# Substitutions in a nanobody against a bacterial DUF2203 family protein

The starting design was a nanobody of 114 residues, modelled with its binding loops (CDRs) against a bacterial DUF2203 family protein.

Target: MSNVFHINSRRTFSEDDARSLLPVVRRITDQAVRSSSEIQEQLRWVPKEEALYHRLTKQLESIIRTWASKISRLGCGPRGIWLVDFDAGNGWFSWRYGDDDLNFFTSNQISRGVASSAFEELLS

Starting nanobody: QVQLVESGGGLVQAEGSLRLSCLVSGDYSGNYIAGWYRQAPGKQREFVARILLDVAITYADSVRGRFTISKDNSKKTLYLQMGSLQPEDTAVYYCRLFYPEIYWGQGTQVTVSS

Structure prediction before any mutation:
């Protein structure tokens, strides 16, 4: 639940700031990945007609939305599953679950971050 | 780069069936949201069905029980099996893939006559 309007407030990161925050982003994402993996495994064996299937599907969506919300509260952009952007002004740093390091992109490249509310729209 | 090509649309009588296909070419992985949307003349594009992370399926209320979404990862193809079709299902149907960017197909026309 979020009754708070998303005011267009951007957080800009230096490389040092992004690297300092990355361990927190990793931890939040690791937790979401583990939780979602458990749900995915259950969904393989539950018949689609069962009420449990619907409940597990809602739980998986909730895990992803909660992850996106936590990432957004750090000032980062949850661009996709499990992809995070750190706005740097003239570009951004990007990190996806499984990456060793941040990747830097210039503003004239396509990979822009997706705000938490926009991410919820993608799920709808 | 990812490209999406829909096929399987056409003209069908009410209560009939069609199966739409969406071939996914290019980079393909299991961490995405894949689905179908449709747009009737003069209306906004609307959600039809979605698969999240290859396992979690959601349908719009208007199609639940009549339509079935599925995937065949070996063929890189997303399907929409449409049954009990009604004239109000007439629309251009689009497949959509999100990974990491949103990709849309060009659409395939479905026309249901009474």
């Amino acid at each position: 639940m979020s009754n708070v309007f998303h005011i267009n407030s951007r957080r800009t990161f230096s490389e040092d700031d992004a690297r300092s925050l990355l361990p927190v982003v990793r931890r939040i994402t690791d937790q979401a990945v583990r939780s979602s993996s458990e749900i995915q495994e259950q969904l393989r064996w539950v018949p689609k007609e069962e009420a449990l299937y619907h409940r597990l599907t809602k739980q998986l969506e909730s895990i992803i939305r909660t992850w996106a919300s936590k990432i957004s509260r750090l000032g980062c952009g949850p661009r996709g599953i499990w992809l995070v952007d750190f706005d740097a002004g003239n570009g951004w740093f990007s990190w996806r679950y499984g990456d060793d390091d941040l990747n830097f992109f210039t503003s004239n490249q396509i990979s822009r971050g997706v705000a938490s509310s926009a991410f919820e729209e993608l799920l709808s | 780069q990812v490209q999406l090509v829909e096929s399987g649309g056409g003209l069908v009588q009410a209560e009939g069936s069609l199966r739409l296909s969406c071939l996914v070419s290019g980079d393909y992985s299991g961490n995405y949201i894949a689905g179908w949307y449709r747009q009737a003349p003069g209306k906004q594009r609307e959600f039809v069905a979605r698969i999240l992370l290859d396992v979690a399926i959601t349908y719009a209320d208007s199609v639940r029980g009549r339509f079935t979404i599925s995937k065949d990862n070996s063929k890189k193809t997303l399907y929409l099996q449409m049954g009990s079709l009604q004239p109000e299902d007439t629309a251009v149907y689009y497949c959509r893939l999100f990974y990491p960017e949103i990709y849309w197909g060009q659409g395939t026309q479905v026309t249901v006559s009474s």

Numbering is sequential along each chain and follows no antibody scheme. In the nanobody's CDR2, L52 and L53 lay against a hydrophobic patch around target L60, V55 rested on target Q40 and L43, and R50 formed a salt bridge with target E61. In CDR3, F98 sat against target G80, F119 and L122, while I33 of CDR1 reached target I81.

All structures and effects described here are computed predictions, plausible but untested by experiment. Each mutant was built on, and compared with, the best design so far, called the baseline.

## L53H

The CDR2 substitution L53H was predicted to be very harmful. Leucine had touched target Q40, L60 and I81, whereas the mutant could not be placed reliably. A polar ring probably suited this largely hydrophobic site poorly.

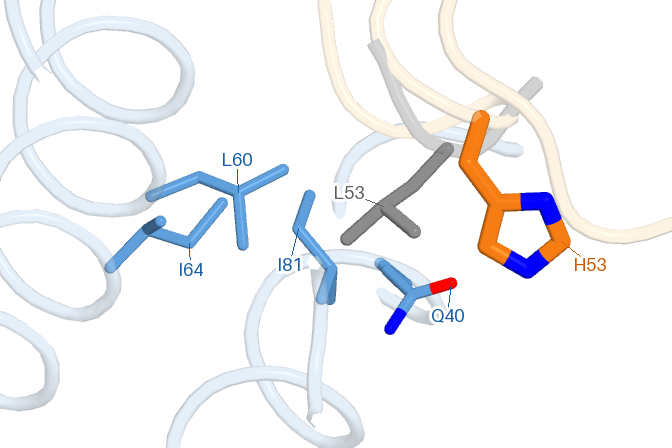
L53H laid onto the earlier pose, with the old side chain gray, the new one orange, and target Q40, L60, I64 and I81 blue. These views use one predicted model apiece and draw its polar contacts as dashes; the discussion ignores those that don't recur across predictions.

## V55A

With V55A in CDR2, the nanobody was predicted to bind more tightly, and this mutant became the baseline. Alanine kept valine's contacts with target Q40 and L43 and its backbone hydrogen bond to target Y53. Elsewhere, nanobody Y99 gained a hydrogen bond to target R96, while nanobody R50 lost one to target L123. A smaller side chain may have let the loop settle more comfortably.

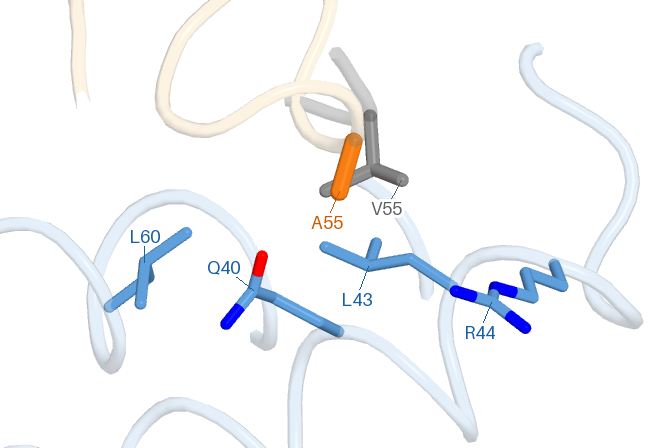
V55A beside target Q40, L43, R44 and L60.

## L53F

The predicted effect of L53F was negative. Phenylalanine met the same target residues as leucine (Q40, L60, I64 and I81), but nanobody I57, P100 and I102 each lost packing. The bulkier ring may have disturbed the fit farther away.

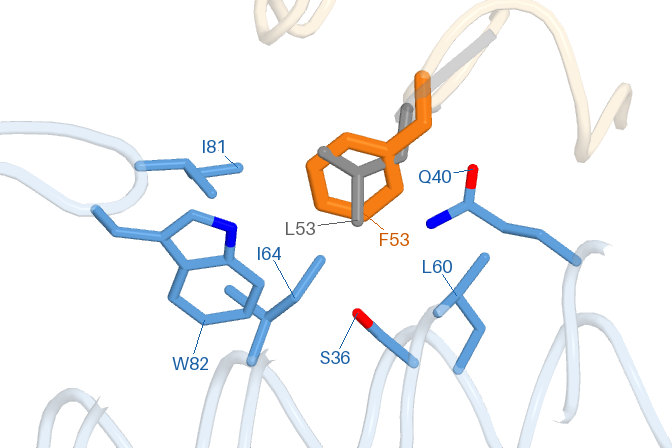
L53F among target Q40, L60, I64 and I81.

## L53F and T58S

Pairing L53F with T58S, also in CDR2, was predicted to be harmful. Phenylalanine again kept leucine's partners. Threonine had only grazed target T57, whereas serine made a hydrogen bond to target E61, but the added bond did not make the pair competitive.

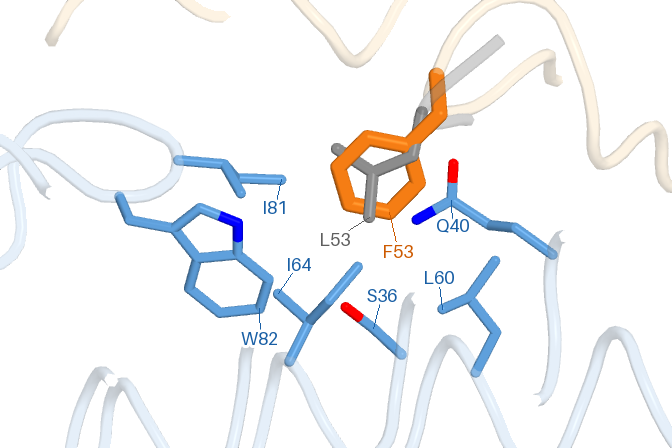
L53F in the double mutant, with target Q40, L60, I64 and I81.

## A55S and A56L

The CDR2 mutant carrying A55S and A56L was predicted to bind more weakly. Serine lost alanine's close packing and its backbone hydrogen bond to target Y53. Leucine extended position 56's reach from target T57 to L60 and E61, but the nanobody shifted and its R50 lost the salt bridge. Either added polarity or added bulk could have been responsible.

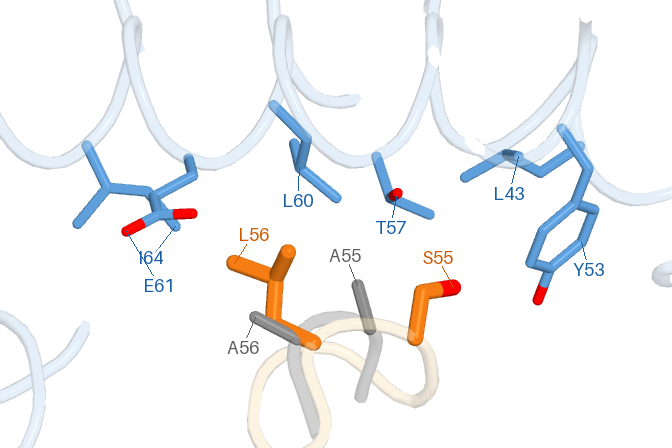
A55S and A56L near target L43, Y53, T57 and E61, with the old nanobody laid onto the new pose.

## L53I and E101V

Together, L53I in CDR2 and E101V in CDR3 had a strongly negative predicted effect. Leucine had occupied the patch around target L60, and glutamate had hydrogen-bonded to target S111. No dependable arrangement emerged for the mutant. Isoleucine branches closer to the backbone and may have fitted badly, but valine also removed a polar group, so the cause remained open.

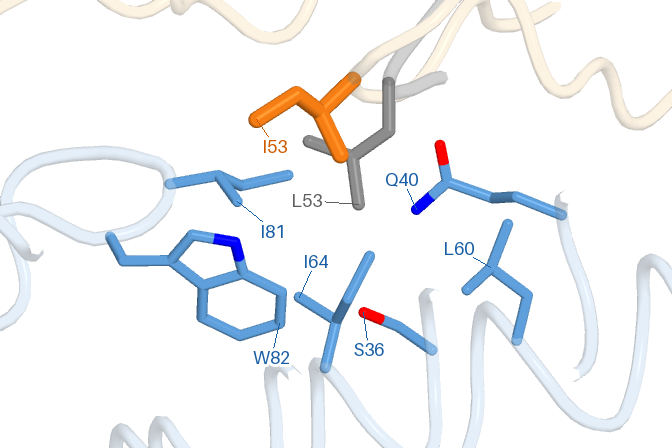
L53I with target Q40, L60, I64 and I81.

## I57Y and Y99E

Combining I57Y in CDR2 with Y99E in CDR3 was predicted to be helpful, and both entered the baseline. Like isoleucine, the new tyrosine leaned on target K48 and made a backbone hydrogen bond to target Y53. At position 99, a salt bridge replaced tyrosine's packing and hydrogen bond with target R96, making charge pairing a plausible explanation, though this mutant alone could not separate the substitutions.

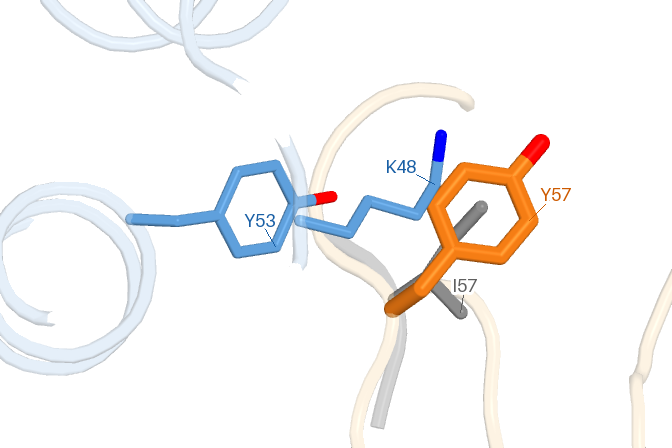
I57Y beside target K48 and Y53.

## R50L and Y57D

With R50L and Y57D in CDR2, the nanobody was predicted to bind far more weakly. Arginine had paired with target E61 and hydrogen-bonded to the backbone of target L123 and S124, while tyrosine had rested on target K48. The mutant's placement was uncertain. Leucine cannot supply arginine's polar bonds, and aspartate offers little packing surface, so either could have contributed.

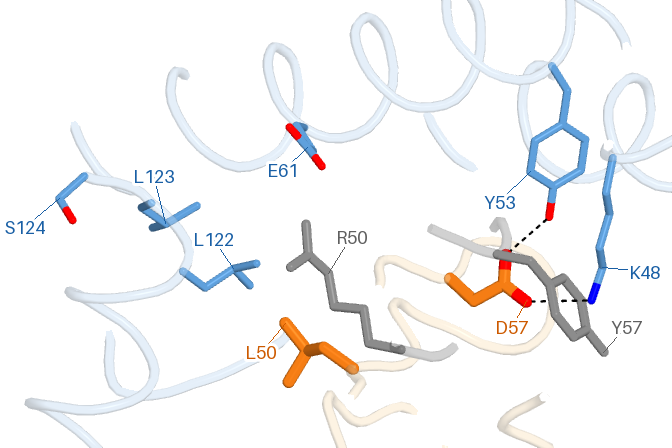
R50L and Y57D with target K48, Y53, E61 and L123.

## Y32W and I33V

The CDR1 substitutions Y32W and I33V were predicted to be harmful. Tryptophan kept tyrosine's contact with target I81 and added target W82 and R96. Valine, however, retained only target L122, giving up isoleucine's contact with I81, and nanobody I102 came away from target L122. Broader aromatic contact apparently did not compensate.

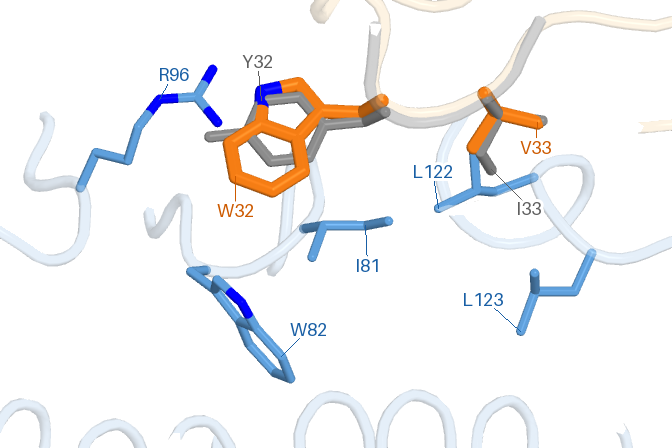
Y32W and I33V near target I81, W82, R96 and L122.

## L52G

The predicted effect of L52G in CDR2 was strongly negative. Leucine had lain against target L60, I64 and L123, and without it no convincing complex was found. Glycine removes the side chain and loosens the backbone, both likely costly at the centre of a hydrophobic contact.

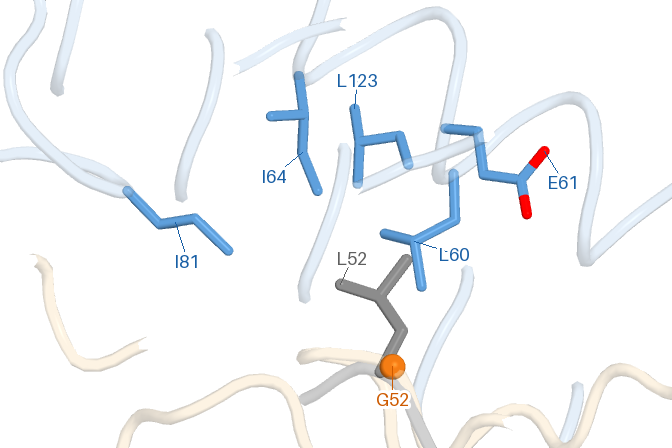
L52G laid onto the earlier pose, near target L60, I64 and L123.

## R50Y and T58A

A mutant with R50Y and T58A in CDR2 was predicted to bind more weakly. Tyrosine offered target E61 a hydrogen bond in place of the salt bridge and lost arginine's contacts with target L123 and S124. Position 58 stayed at the fringe of the interface. That pattern suggested the loss of arginine mattered more, although neither substitution was tried alone.

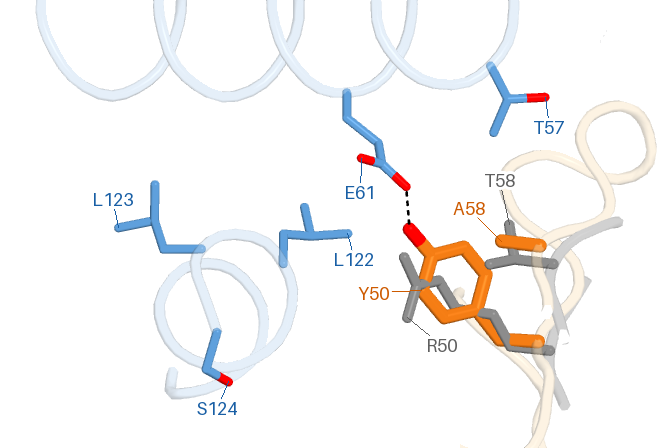
R50Y and T58A with target T57, E61, L123 and S124.

## A55F

Introducing A55F into CDR2 was predicted to be very harmful. Phenylalanine kept alanine's contacts and added target L60, but nanobody Y32, L52 and L53 lost contact with target I81, L123 and Q40, respectively. Since alanine had also outperformed valine, limited room at this position was a reasonable inference.

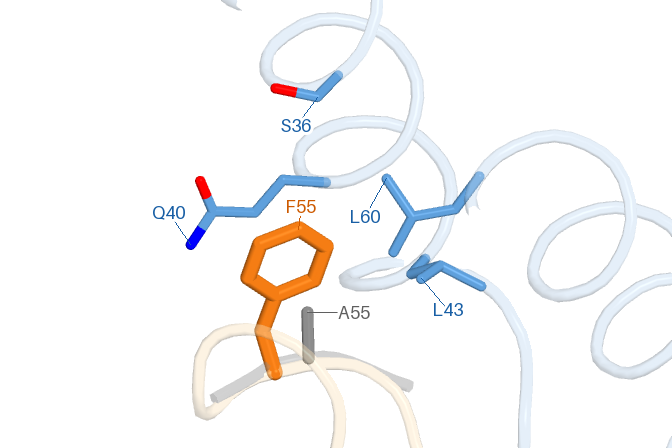
A55F among target S36, Q40, L43 and L60.

## Y57I

The CDR2 reversion Y57I had a positive predicted effect and was carried forward. Contacts with target K48 and Y53 persisted. Elsewhere, nanobody F98 and I102 gained target S116, while nanobody R50 and L52 lost target L123, a trade that did not clearly explain the gain. This baseline differed from the V55A mutant only by Y99E, implying that glutamate had been the useful half of the earlier pair.

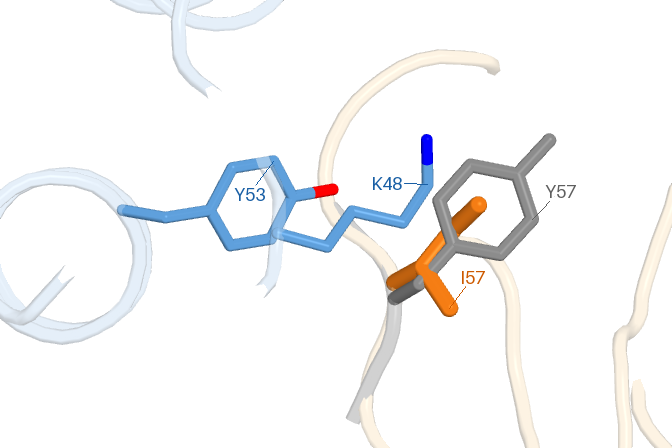
Y57I beside target K48 and Y53.

## I33V and L52R

With I33V in CDR1 and L52R in CDR2, binding was predicted to be much weaker. Isoleucine had touched target I81, and leucine had touched target L60, I64 and L122. The mutant could not be positioned with confidence. Burying a charge in that hydrophobic patch was probably costly, though the shorter valine may have contributed.

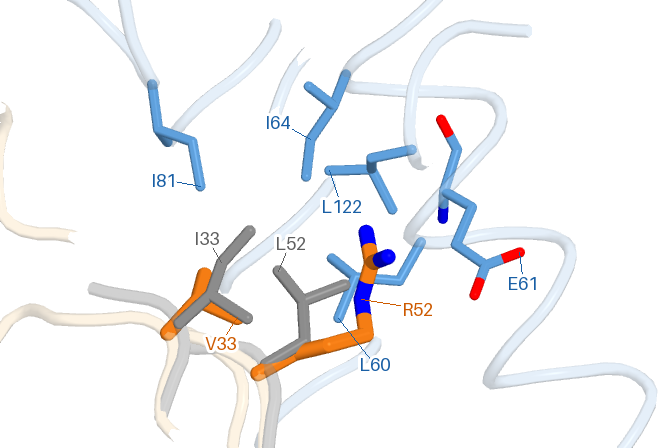
I33V and L52R laid onto the earlier pose, near target L60, I64, I81 and L122.

## E99Y and P100D

The CDR3 pair E99Y and P100D was predicted to be helpful and joined the baseline. Tyrosine exchanged the salt bridge with target R96 for a hydrogen bond and took over proline's contact with target L83. Aspartate lay against target R79 and made a backbone hydrogen bond to it.

The nanobody also shifted, bringing its D27 into a salt bridge with target R96 and its N31 against target I81 and W82. Because only P100D distinguished this design from the V55A mutant, it accounted for the gain over that earlier baseline. Removing proline's constraint may have let the loop rearrange.

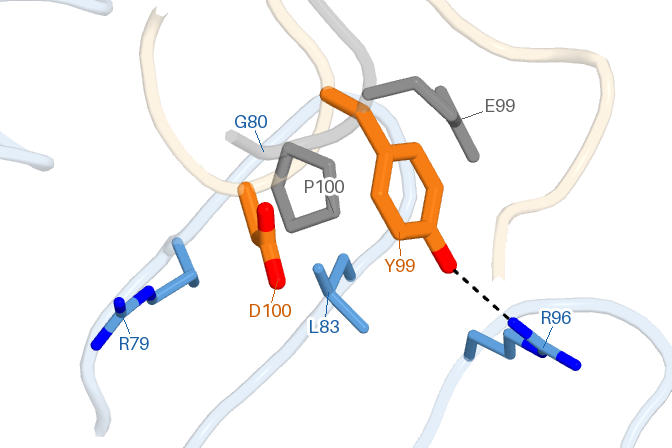
E99Y and P100D with target R79, G80, L83 and R96.

## I33L and I102T

For I33L in CDR1 with I102T in CDR3, the predicted effect was negative. Position 33 switched from target I81 to L122, and the smaller, more polar threonine lost isoleucine's hold on target A118 and L122. The contacts recently gained by nanobody D27 and N31 also disappeared. Either substitution could have weakened the hydrophobic fit.

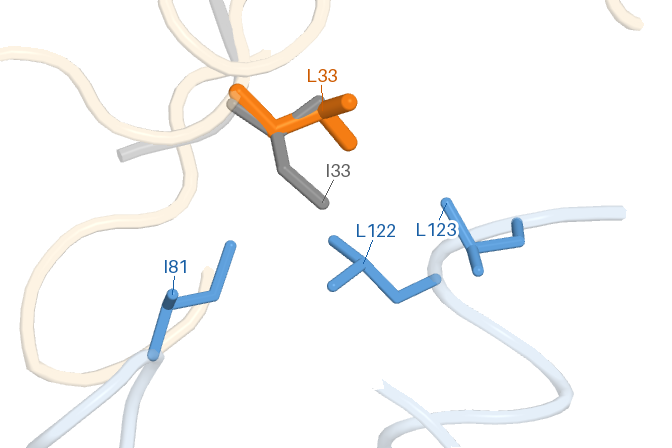
I33L near target I81, L122 and L123.

## S29F

The CDR1 mutant S29F was predicted to bind more weakly. Serine had only brushed target R96, and phenylalanine found no lasting partner. Nanobody R50, L52 and L53 gained contacts, but D27 and N31 lost theirs, suggesting that the large ring displaced the surrounding loop.

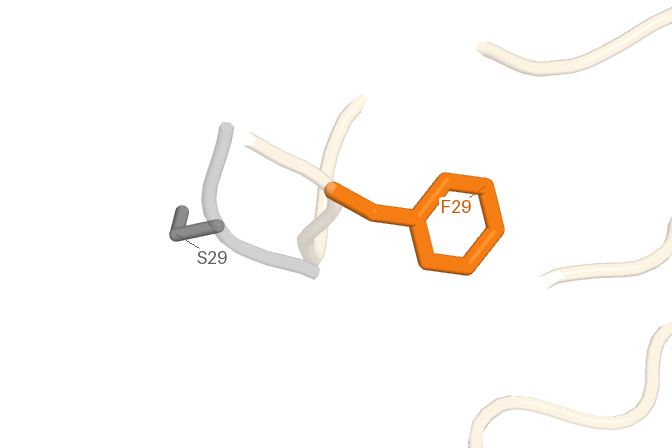
S29F, with the old nanobody laid onto the new pose.

## The resulting design and the target's preferences

The best design overall was the baseline reached with E99Y and P100D.

Final nanobody: QVQLVESGGGLVQAEGSLRLSCLVSGDYSGNYIAGWYRQAPGKQREFVARILLDAAITYADSVRGRFTISKDNSKKTLYLQMGSLQPEDTAVYYCRLFYDEIYWGQGTQVTVSS

It was predicted to bind far more tightly than the start, with a confidently modelled interface. Positions 57 and 99 had returned to their original residues, leaving V55A and P100D as the only net changes.

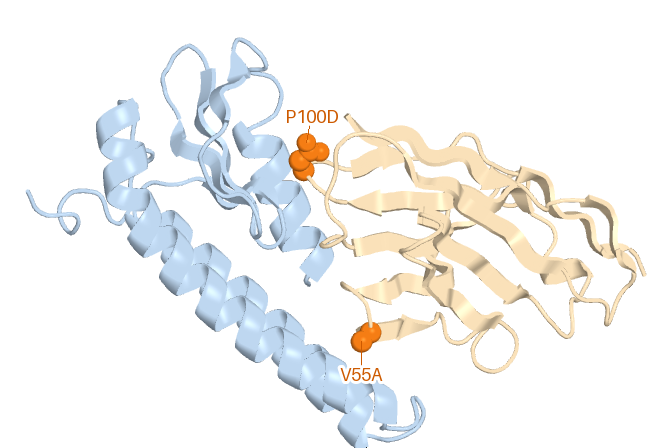
The final complex, with the target pale blue, the nanobody pale orange, and the V55A and P100D side chains as orange spheres.

The predictions favored a CDR2 with leucines at 52 and 53 against target L60, I64 and I81, a small alanine at 55 beside target Q40 and L43, and isoleucine at 57 against target K48. Backbone hydrogen bonds tied this loop to target Y53. Arginine was preferred at nanobody position 50, although it was only replaced in double mutants and was not among the final design's main contacts.

In CDR3, the favored design kept hydrophobic F98 and I102 around target L122 and placed aspartate at 100 beside target R79. In CDR1, it kept I33 on target I81. Target R96 appeared to welcome an acidic partner, supplied from nanobody position 99 or 27.

The predictions argued against glycine at nanobody position 52, histidine or phenylalanine at 53, and a bulky ring at 55 or 29. Less directly, double mutants cautioned against a charge at 52, a polar residue at 102 and replacing I33. Side chains that fitted their sites generally fared better than larger ones that reached more of the target.